Q: The target is a DUF721 domain-containing protein from Terriglobus, possibly just one domain of it.

Target sequence: MQTMRDLLRSVLGDSLSALPPVERLAAAWPVAAGSSIAVHSLVARLEGTVVTVHVADRAWLQQLRSMTPQLRGELSRIARVPLTDILFEYSHD

Starting nanobody: QVQLVESGGGLVQPGRSLRLSCAASGYTISDSPLAWYRQAPGKQRELVASIFSGGSTYYADSVKGRFTISRDNGKNTVYLQMNSLKPEDTAVYYCNVGYKGYWGQGTQVTVSS

Structure prediction before any mutation:
């Protein structure tokens, strides 16, 4: 029996196929990272296979960086965009 | 449904200012991260500025000190004040509701002498 999370991920991926890569990543980010992370972060840009995510709260940086392999895999799968890395950045200003 | 309509773009000379507006309908903007992205010809969309629900703001290094994002919850509108415009700011500018993934259709900004 398919979980609700798995079903939502599958349906979202099919719906995103018409969008350019950055738009797909931005739409997929809340699903991959979960809502508590997504309300404090935004996909900023894609350079080759490396996506950069801006994070609003410095307190999240260390945790998000430690989760990068899992987040990269989920984000790449849901958005259908090949990724080799996620870079997390914070701007104090 | 949810609709985002950008306006305020145009052709201006370097050093001038523009103010972009994004009016939202079908959605109350106060609850989500709001952002402006831009897409220059031949490039992918990139985040320019954002304002989060707690009021904190974020700017790309290339625009920091020159651009200011703000919102007016009473008008359900987010703004981008763009000062000291440079030719490299030439792009289509898109409004985005980050958590919900909504995009407007974009407004063209061209900075040229």
């Amino acid at each position: 029996m398919q979980t609700m999370r798995d079903l939502l991920r599958s349906v979202l991926g099919d719906s995103l196929s018409a969008l350019p890569p950055v738009e797909r990543l931005a739409a997929a980010w809340p699903v991959a990272a979960g809502s508590s992370i997504a309300v404090h972060s935004l996909v900023a840009r894609l350079e080759g296979t490396v996506v950069t995510v801006h994070v609003a709260d410095r307190a999240w940086l260390q945790q998000l960086r430690s989760m990068t392999p899992q987040l990269r895999g989920e984000l790449s799968r849901i958005a259908r965009v090949p990724l080799t890395d996620i870079l997390f950045e914070y701007s104090h200003d | 449904q949810v609709q985002l309509v950008e306006s305020g773009g145009g052709l201006v000379q370097p050093g001038r200012s523009l103010r972009l507006s994004c009016a939202a309908s079908g959605y109350t903007i106060s609850d989500s991260p709001l952002a402006w992205y831009r897409q220059a010809p031949g490039k992918q969309r990139e985040l320019v500025a954002s304002i989060f629900s707690g009021g904190s703001t974020y700017y790309a290094d290339s625009v920091k000190g020159r651009f200011t994002i703000s919102r007016d919850n009473g008008k359900n509108t987010v703004y981008l004040q763009m000062n000291s415009l440079k030719p490299e700011d030439t792009a289509v500018y898109y409004c985005n509701v980050g958590y919900k993934g909504y995009w407007g259709q974009g407004t063209q900004v061209t900075v040229s002498s």

With each chain numbered sequentially, how does this binder sit?

A: It lies across a target strand and nearby helices. In the binder's framework, Y37 and L47 hydrogen bond to the backbone of target V43 and A44, while R45 and K64 form salt bridges with target E23 and D93. From the binder's loops, P33 and F52 pack on target L42, Y58 on target H54, and Y99 on the helical surface around target A38. All structures and gains or losses in binding here are computed, not measured.

Q: Binder T57 and Y59, in CDR2, only graze target D93. Tighter or looser binding after T57K+Y59N?

A: Tighter, by prediction, so this mutant becomes the parent. Both new residues merely brush target S91 and D93. Lysine may suit the nearby acidic aspartate, but the contacts don't explain the gain.

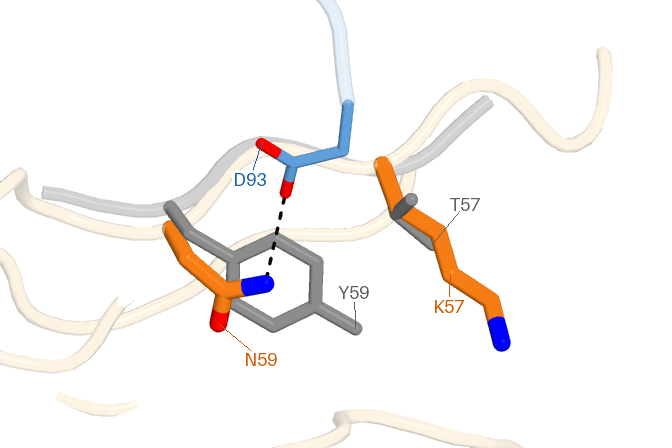
Y59N and T57K near target D93, with old side chains gray, new ones orange and target residues blue. Each close-up shows one of several predicted models, with close polar atoms joined by dashes; the text goes by what most predictions agree on, which may be fewer bonds.

Q: I'm planning to introduce F52W+G98H. Binder F52 packs on target H40, S41, L42 and A56, and G98, in CDR3, hardly reaches target P30 and L42. What happens to binding?

A: Predicted binding decreases sharply. Binder W52 adds target V39, and H98 packs on target L42 and hydrogen bonds to the S41 backbone. Yet binder P33 loses target L42 and Y99 loses target S35, so the added bulk may displace its neighbors.

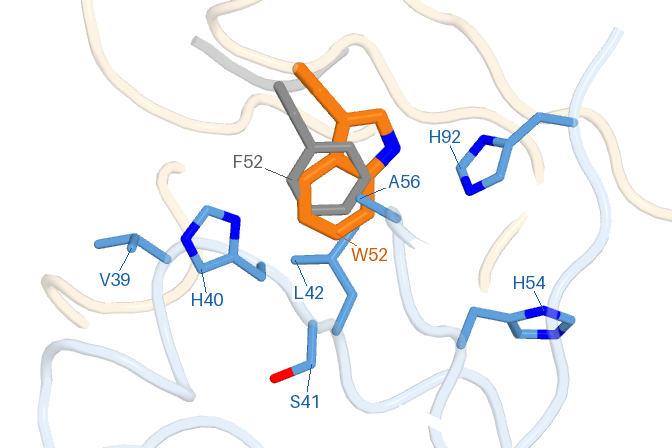
F52W beside target V39, H40, S41 and L42.

Q: Binder S56 in CDR2 skims target A56, and G98 skims target P30 and L42. Could S56K+G98L cost the binder some grip?

A: Yes, the modelled grip loosens greatly. Binder K56 packs on target A56 and hydrogen bonds to its backbone, while L98 packs on target P30, A38 and L42. These contacts don't explain the loss. CDR3 may need glycine's small size or backbone freedom.

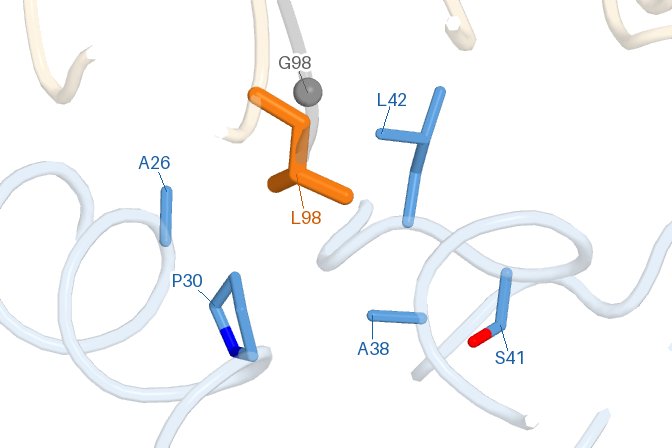
G98L among target P30, A38 and L42.

Q: Binder Y58 packs on target H54 and S91, while K57 lightly touches target S91 and D93, and G98 target P30 and L42. Would K57G+Y58F+G98Q bind less well than the parent?

A: Yes, far less well, the prediction says. No reliable placement emerges, leaving no contacts to interpret. Binder G98 is again replaced, but losing the lysine or the tyrosine hydroxyl could also matter.

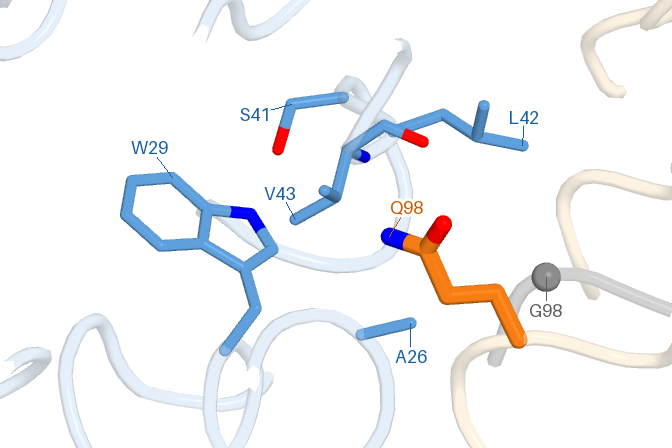
G98Q with target A26, W29, S41, L42 and V43.

Q: Binder P33 in CDR1 rests on target V39 and L42, Y58 on target H54 and S91, and Y99 on target P30, S35, A38 and V39. Tighter or looser after P33H+Y58F+Y99F?

A: Much looser, as computed. Binder H33 keeps its packing and adds hydrogen bonds to the backbone of target A38 and V39. Binder F58 packs as before, but F99 loses target P30 and A38. That reduced coverage, or the loss of proline's rigidity, may outweigh the new bonds.

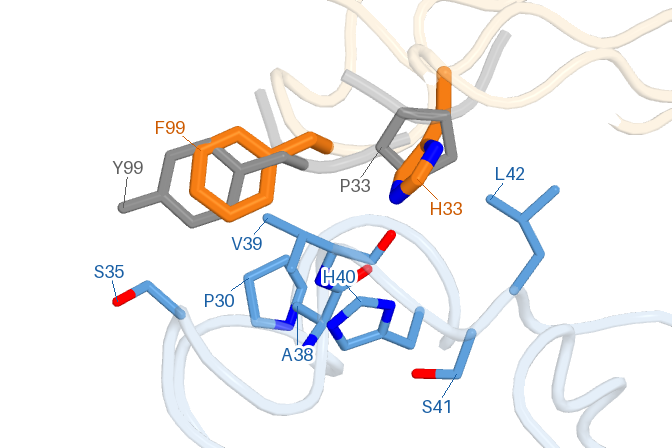
P33H and Y99F around target S35, A38, V39 and L42.

Q: I'm planning S56T+N96Y+Y99M. Binder S56 grazes target A56, N96 in CDR3 grazes target L42, and Y99 covers target P30, S35, A38 and V39. What happens to binding?

A: Predicted binding increases, and this is the new parent. Binder Y96 packs on target L42 and hydrogen bonds to the A26 backbone. Binder M99 holds target S35, A38 and V39, and T56 still makes little contact. Tyrosine plausibly helps by pairing a ring for the leucine with a far-reaching hydroxyl, though its share isn't isolated.

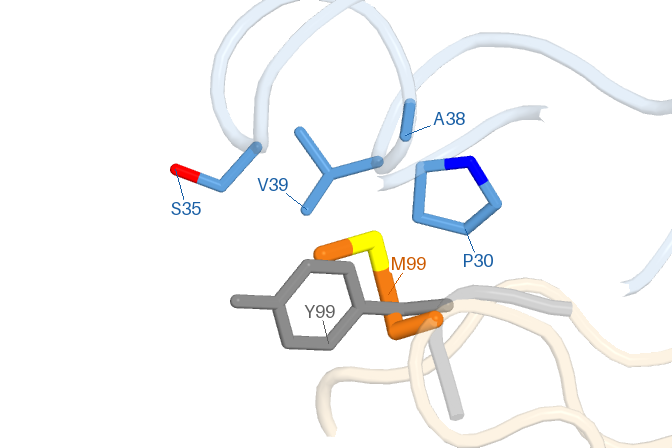
Y99M beside target P30, S35, A38 and V39.

Q: Binder A35 in CDR1 only just meets target L42, as N59 does target D93. Could A35V+N59R weaken the grip?

A: Yes, it loosens in the prediction. Binder R59 gains a salt bridge with target D93, and V35 packs on target L42, but binder Y96 loses that leucine. The branched valine may crowd out a more useful contact.

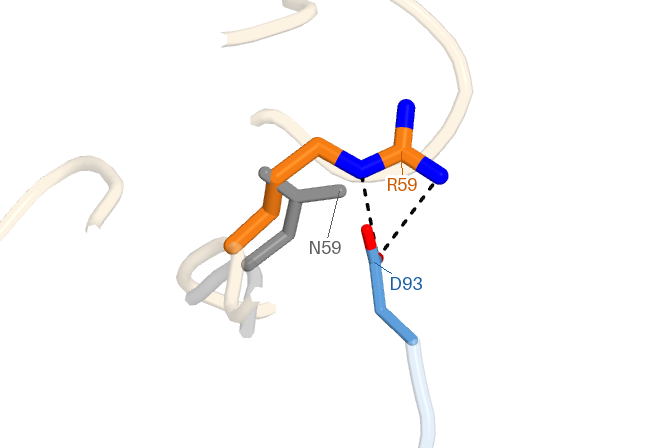
N59R near target D93.

Q: Binder P33 packs on target V39 and L42, and F52 on target H40, S41, L42, H54 and A56. Binder Y96 holds target A26 and L42. Would P33I+F52L+Y96R bind less well than the parent?

A: Yes, it is expected to bind far less well. The binder shifts, and none of the new residues keeps a consistent contact. Three side chains around target L42 change together, which probably dismantles the fit there.

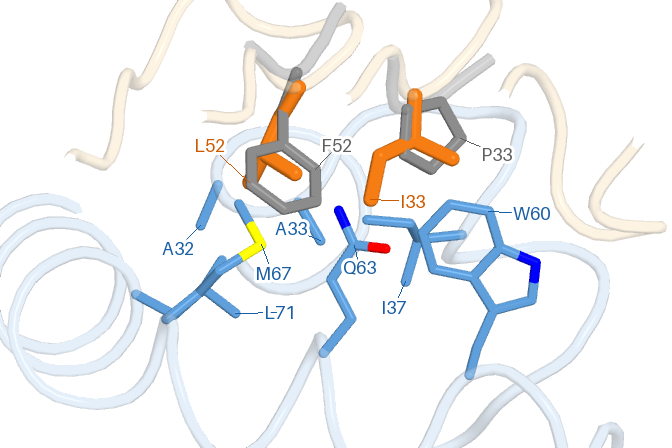
F52L and P33I, with the old binder laid onto the new pose, near target A32, A33, I37 and W60.

Q: Binder F52 spans target H40 to L42, H54 and A56, and Y96 holds target A26 and L42. Binder Y58 packs on target H54 and S91 and hydrogen bonds to E89. Tighter or looser after F52R+Y58W+Y96R?

A: Far looser, by prediction. Binder R52 and R96 hydrogen bond to the backbone of target V39 and A26, respectively. Binder W58 retains the packing and bonds to target H54 instead of E89. But both arginines, and binder P33, are off target L42. Charged groups seem poor substitutes for rings over this hydrophobic spot.

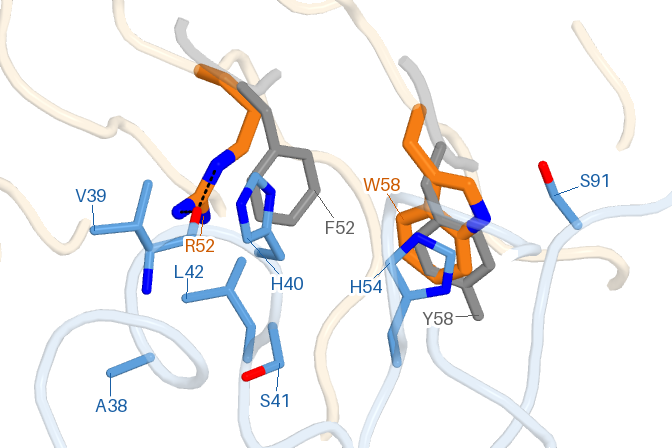
F52R and Y58W with target V39, L42, H54 and S91.

Q: I'm planning F52Y+N59L. Binder F52 lies on target H40, S41, L42, H54 and A56, and N59 brushes target D93. What happens to binding?

A: Computed binding increases, making this the parent. Binder Y52 keeps all that packing and adds a hydrogen bond to target H54. Binder L59 still only brushes target D93, and Y58 loses target S91. The likely benefit is a hydroxyl added without sacrificing the ring's fit, though L59 may contribute.

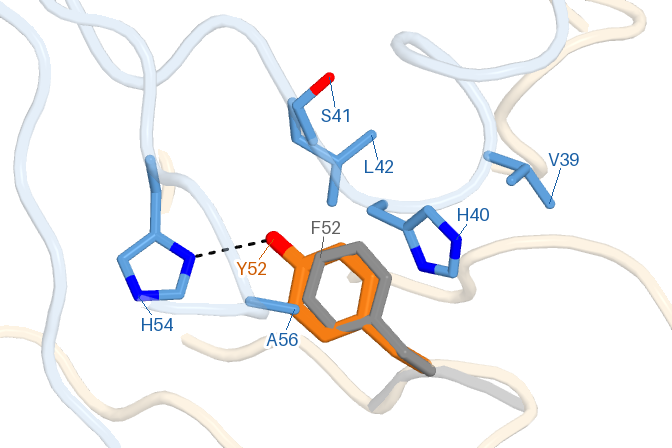
F52Y among target H40, S41, L42, H54 and A56.

Q: Binder T56 now packs on target A56, while L59 scarcely touches target D93. Could T56V+L59Q cost some grip?

A: No, the predicted grip stays about as before, and the parent is kept. Binder V56, similar in shape to threonine, packs on the same alanine, and Q59 packs on target D93. This edge of the interface appears tolerant.

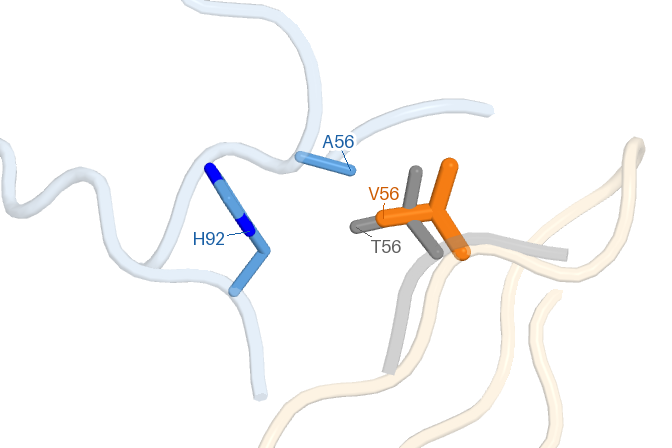
T56V near target A56 and H92.

Q: Binder P33 sits on target V39 and L42, and Y96 packs on target L42 and bonds to the A26 backbone. Would P33W+Y96M bind less well than the parent?

A: Yes, much less well in the model. Binder W33 adds target A38, which binder M99 loses. Binder M96 cannot supply tyrosine's hydrogen bond and only skims target A26 and L42. The mutant seems to give up an anchor while merely trading another contact.

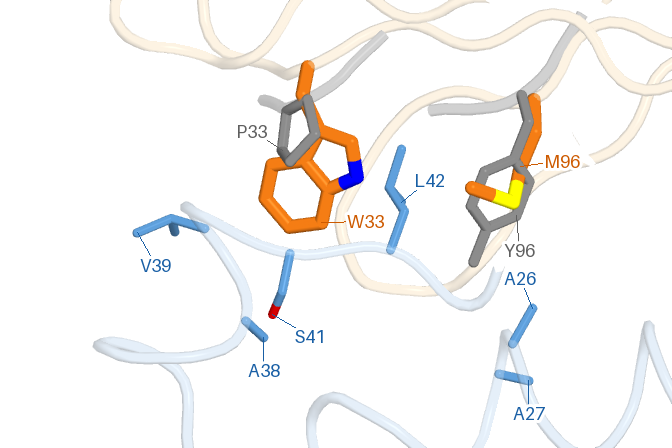
P33W and Y96M with target A26, A38, V39 and L42.

Q: Binder A35 grazes target L42, and M99 packs on target S35, A38 and V39. Tighter or looser after A35Y+M99W?

A: Predicted binding is far looser, with no trustworthy arrangement of the complex. Either large ring might overfill its space, but there are no contacts to confirm that.

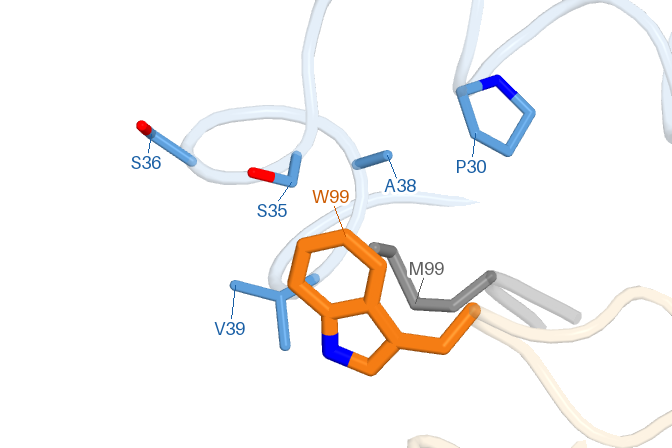
M99W, laid onto the earlier design's pose, near target S35, A38 and V39.

Q: I'm planning Y58F+Y96N+M99F. Binder Y58 packs on target H54, Y96 holds target A26 and L42, and M99 covers target S35, A38 and V39. What happens to binding?

A: It is predicted to decrease. Binder F58 keeps target H54, but N96 loses the hydrogen bond and only grazes target L42, while F99 retains just target S35. CDR3's thinner contact is the likely cause.

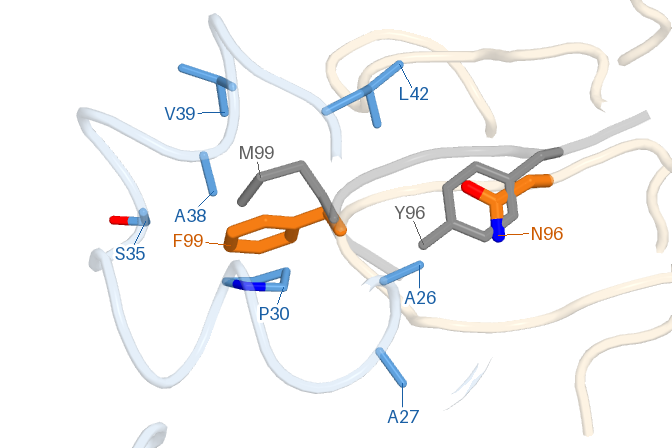
M99F and Y96N with target A26, S35, A38, V39 and L42.

Q: Binder P33, Y52 and Y96 all pack on target L42, and the tyrosines hydrogen bond to target H54 and A26, respectively. Could P33L+Y52R+Y96E cost some grip?

A: Yes, the computed grip loosens severely, and no dependable binding position is found. Two charges replace the rings around a hydrophobic leucine, a plausible mismatch, though losing the proline may matter too.

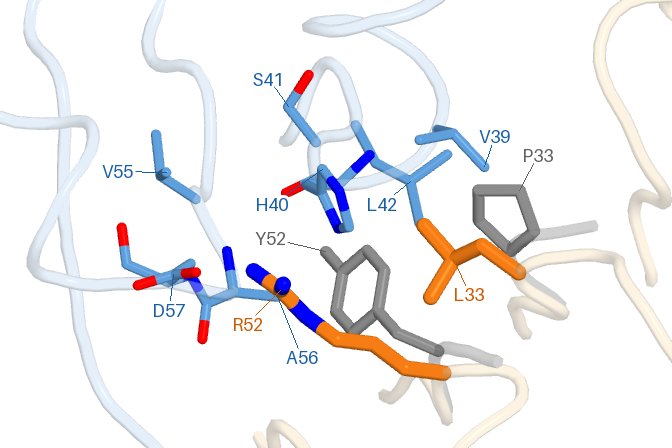
Y52R and P33L, laid onto the earlier design's pose, near target V39, H40, S41 and L42.

Q: Binder Y58 rests on target H54, and G98 barely reaches target L42. Would Y58L+G98L bind less well than the parent?

A: Yes, far less well, as modelled. Binder L58 packs on target H54 and S91, and L98 on target P30, A38 and L42. However, the binder shifts, and its Y52 loses both packing and hydrogen bond to target H54. A side chain at binder position 98 may wedge the surfaces out of alignment.

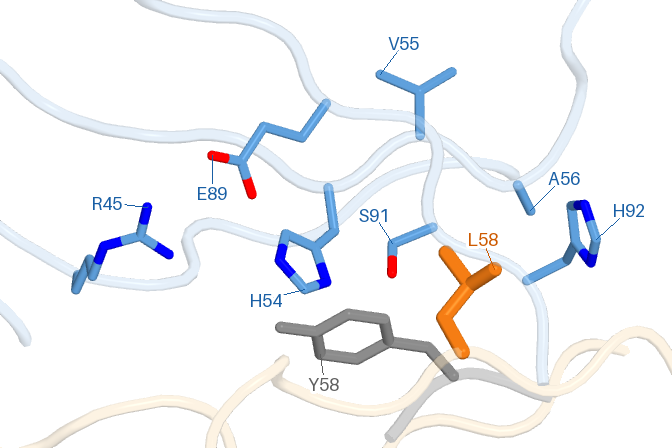
Y58L with target H54, E89 and S91.

Q: Which design comes out best overall?

A: The current parent, carrying F52Y+S56T+T57K+Y59L+N96Y+Y99M. It is predicted to bind far better than the start, with a confidently modelled interface.

Final sequence: QVQLVESGGGLVQPGRSLRLSCAASGYTISDSPLAWYRQAPGKQRELVASIYSGGTKYLADSVKGRFTISRDNGKNTVYLQMNSLKPEDTAVYYCYVGMKGYWGQGTQVTVSS

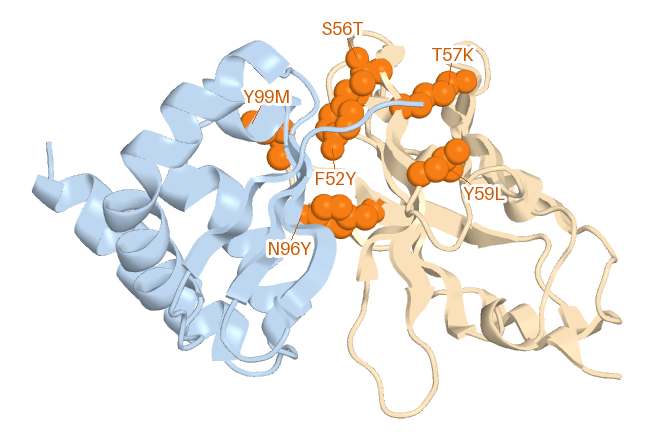
The whole final complex, with the target pale blue, the binder pale orange and side chains that differ from the start as orange spheres.

Q: What does this target want from a binder?

A: The predictions favor a close fit around target L42, made by binder P33, Y52 and Y96. The tyrosines combine ring packing with hydrogen bonds to target H54 and the A26 backbone. They also favor flexible, hydrophobic binder M99 against target S35, A38 and V39, and binder Y58 on target H54. Binder Y37, L47 and R45, never varied, maintain the bonds to the target strand and E23, while K57 bonds backbone to backbone with target D93. Binder positions 56 and 59 allow some variety.

The predictions disfavor enlarging binder A35 or G98, replacing P33, and putting charges at binder positions 52 or 96. Mutations always came in groups, so these individual preferences are inferred. Extra contacts alone are a poor guide, especially when they displace existing ones around target L42.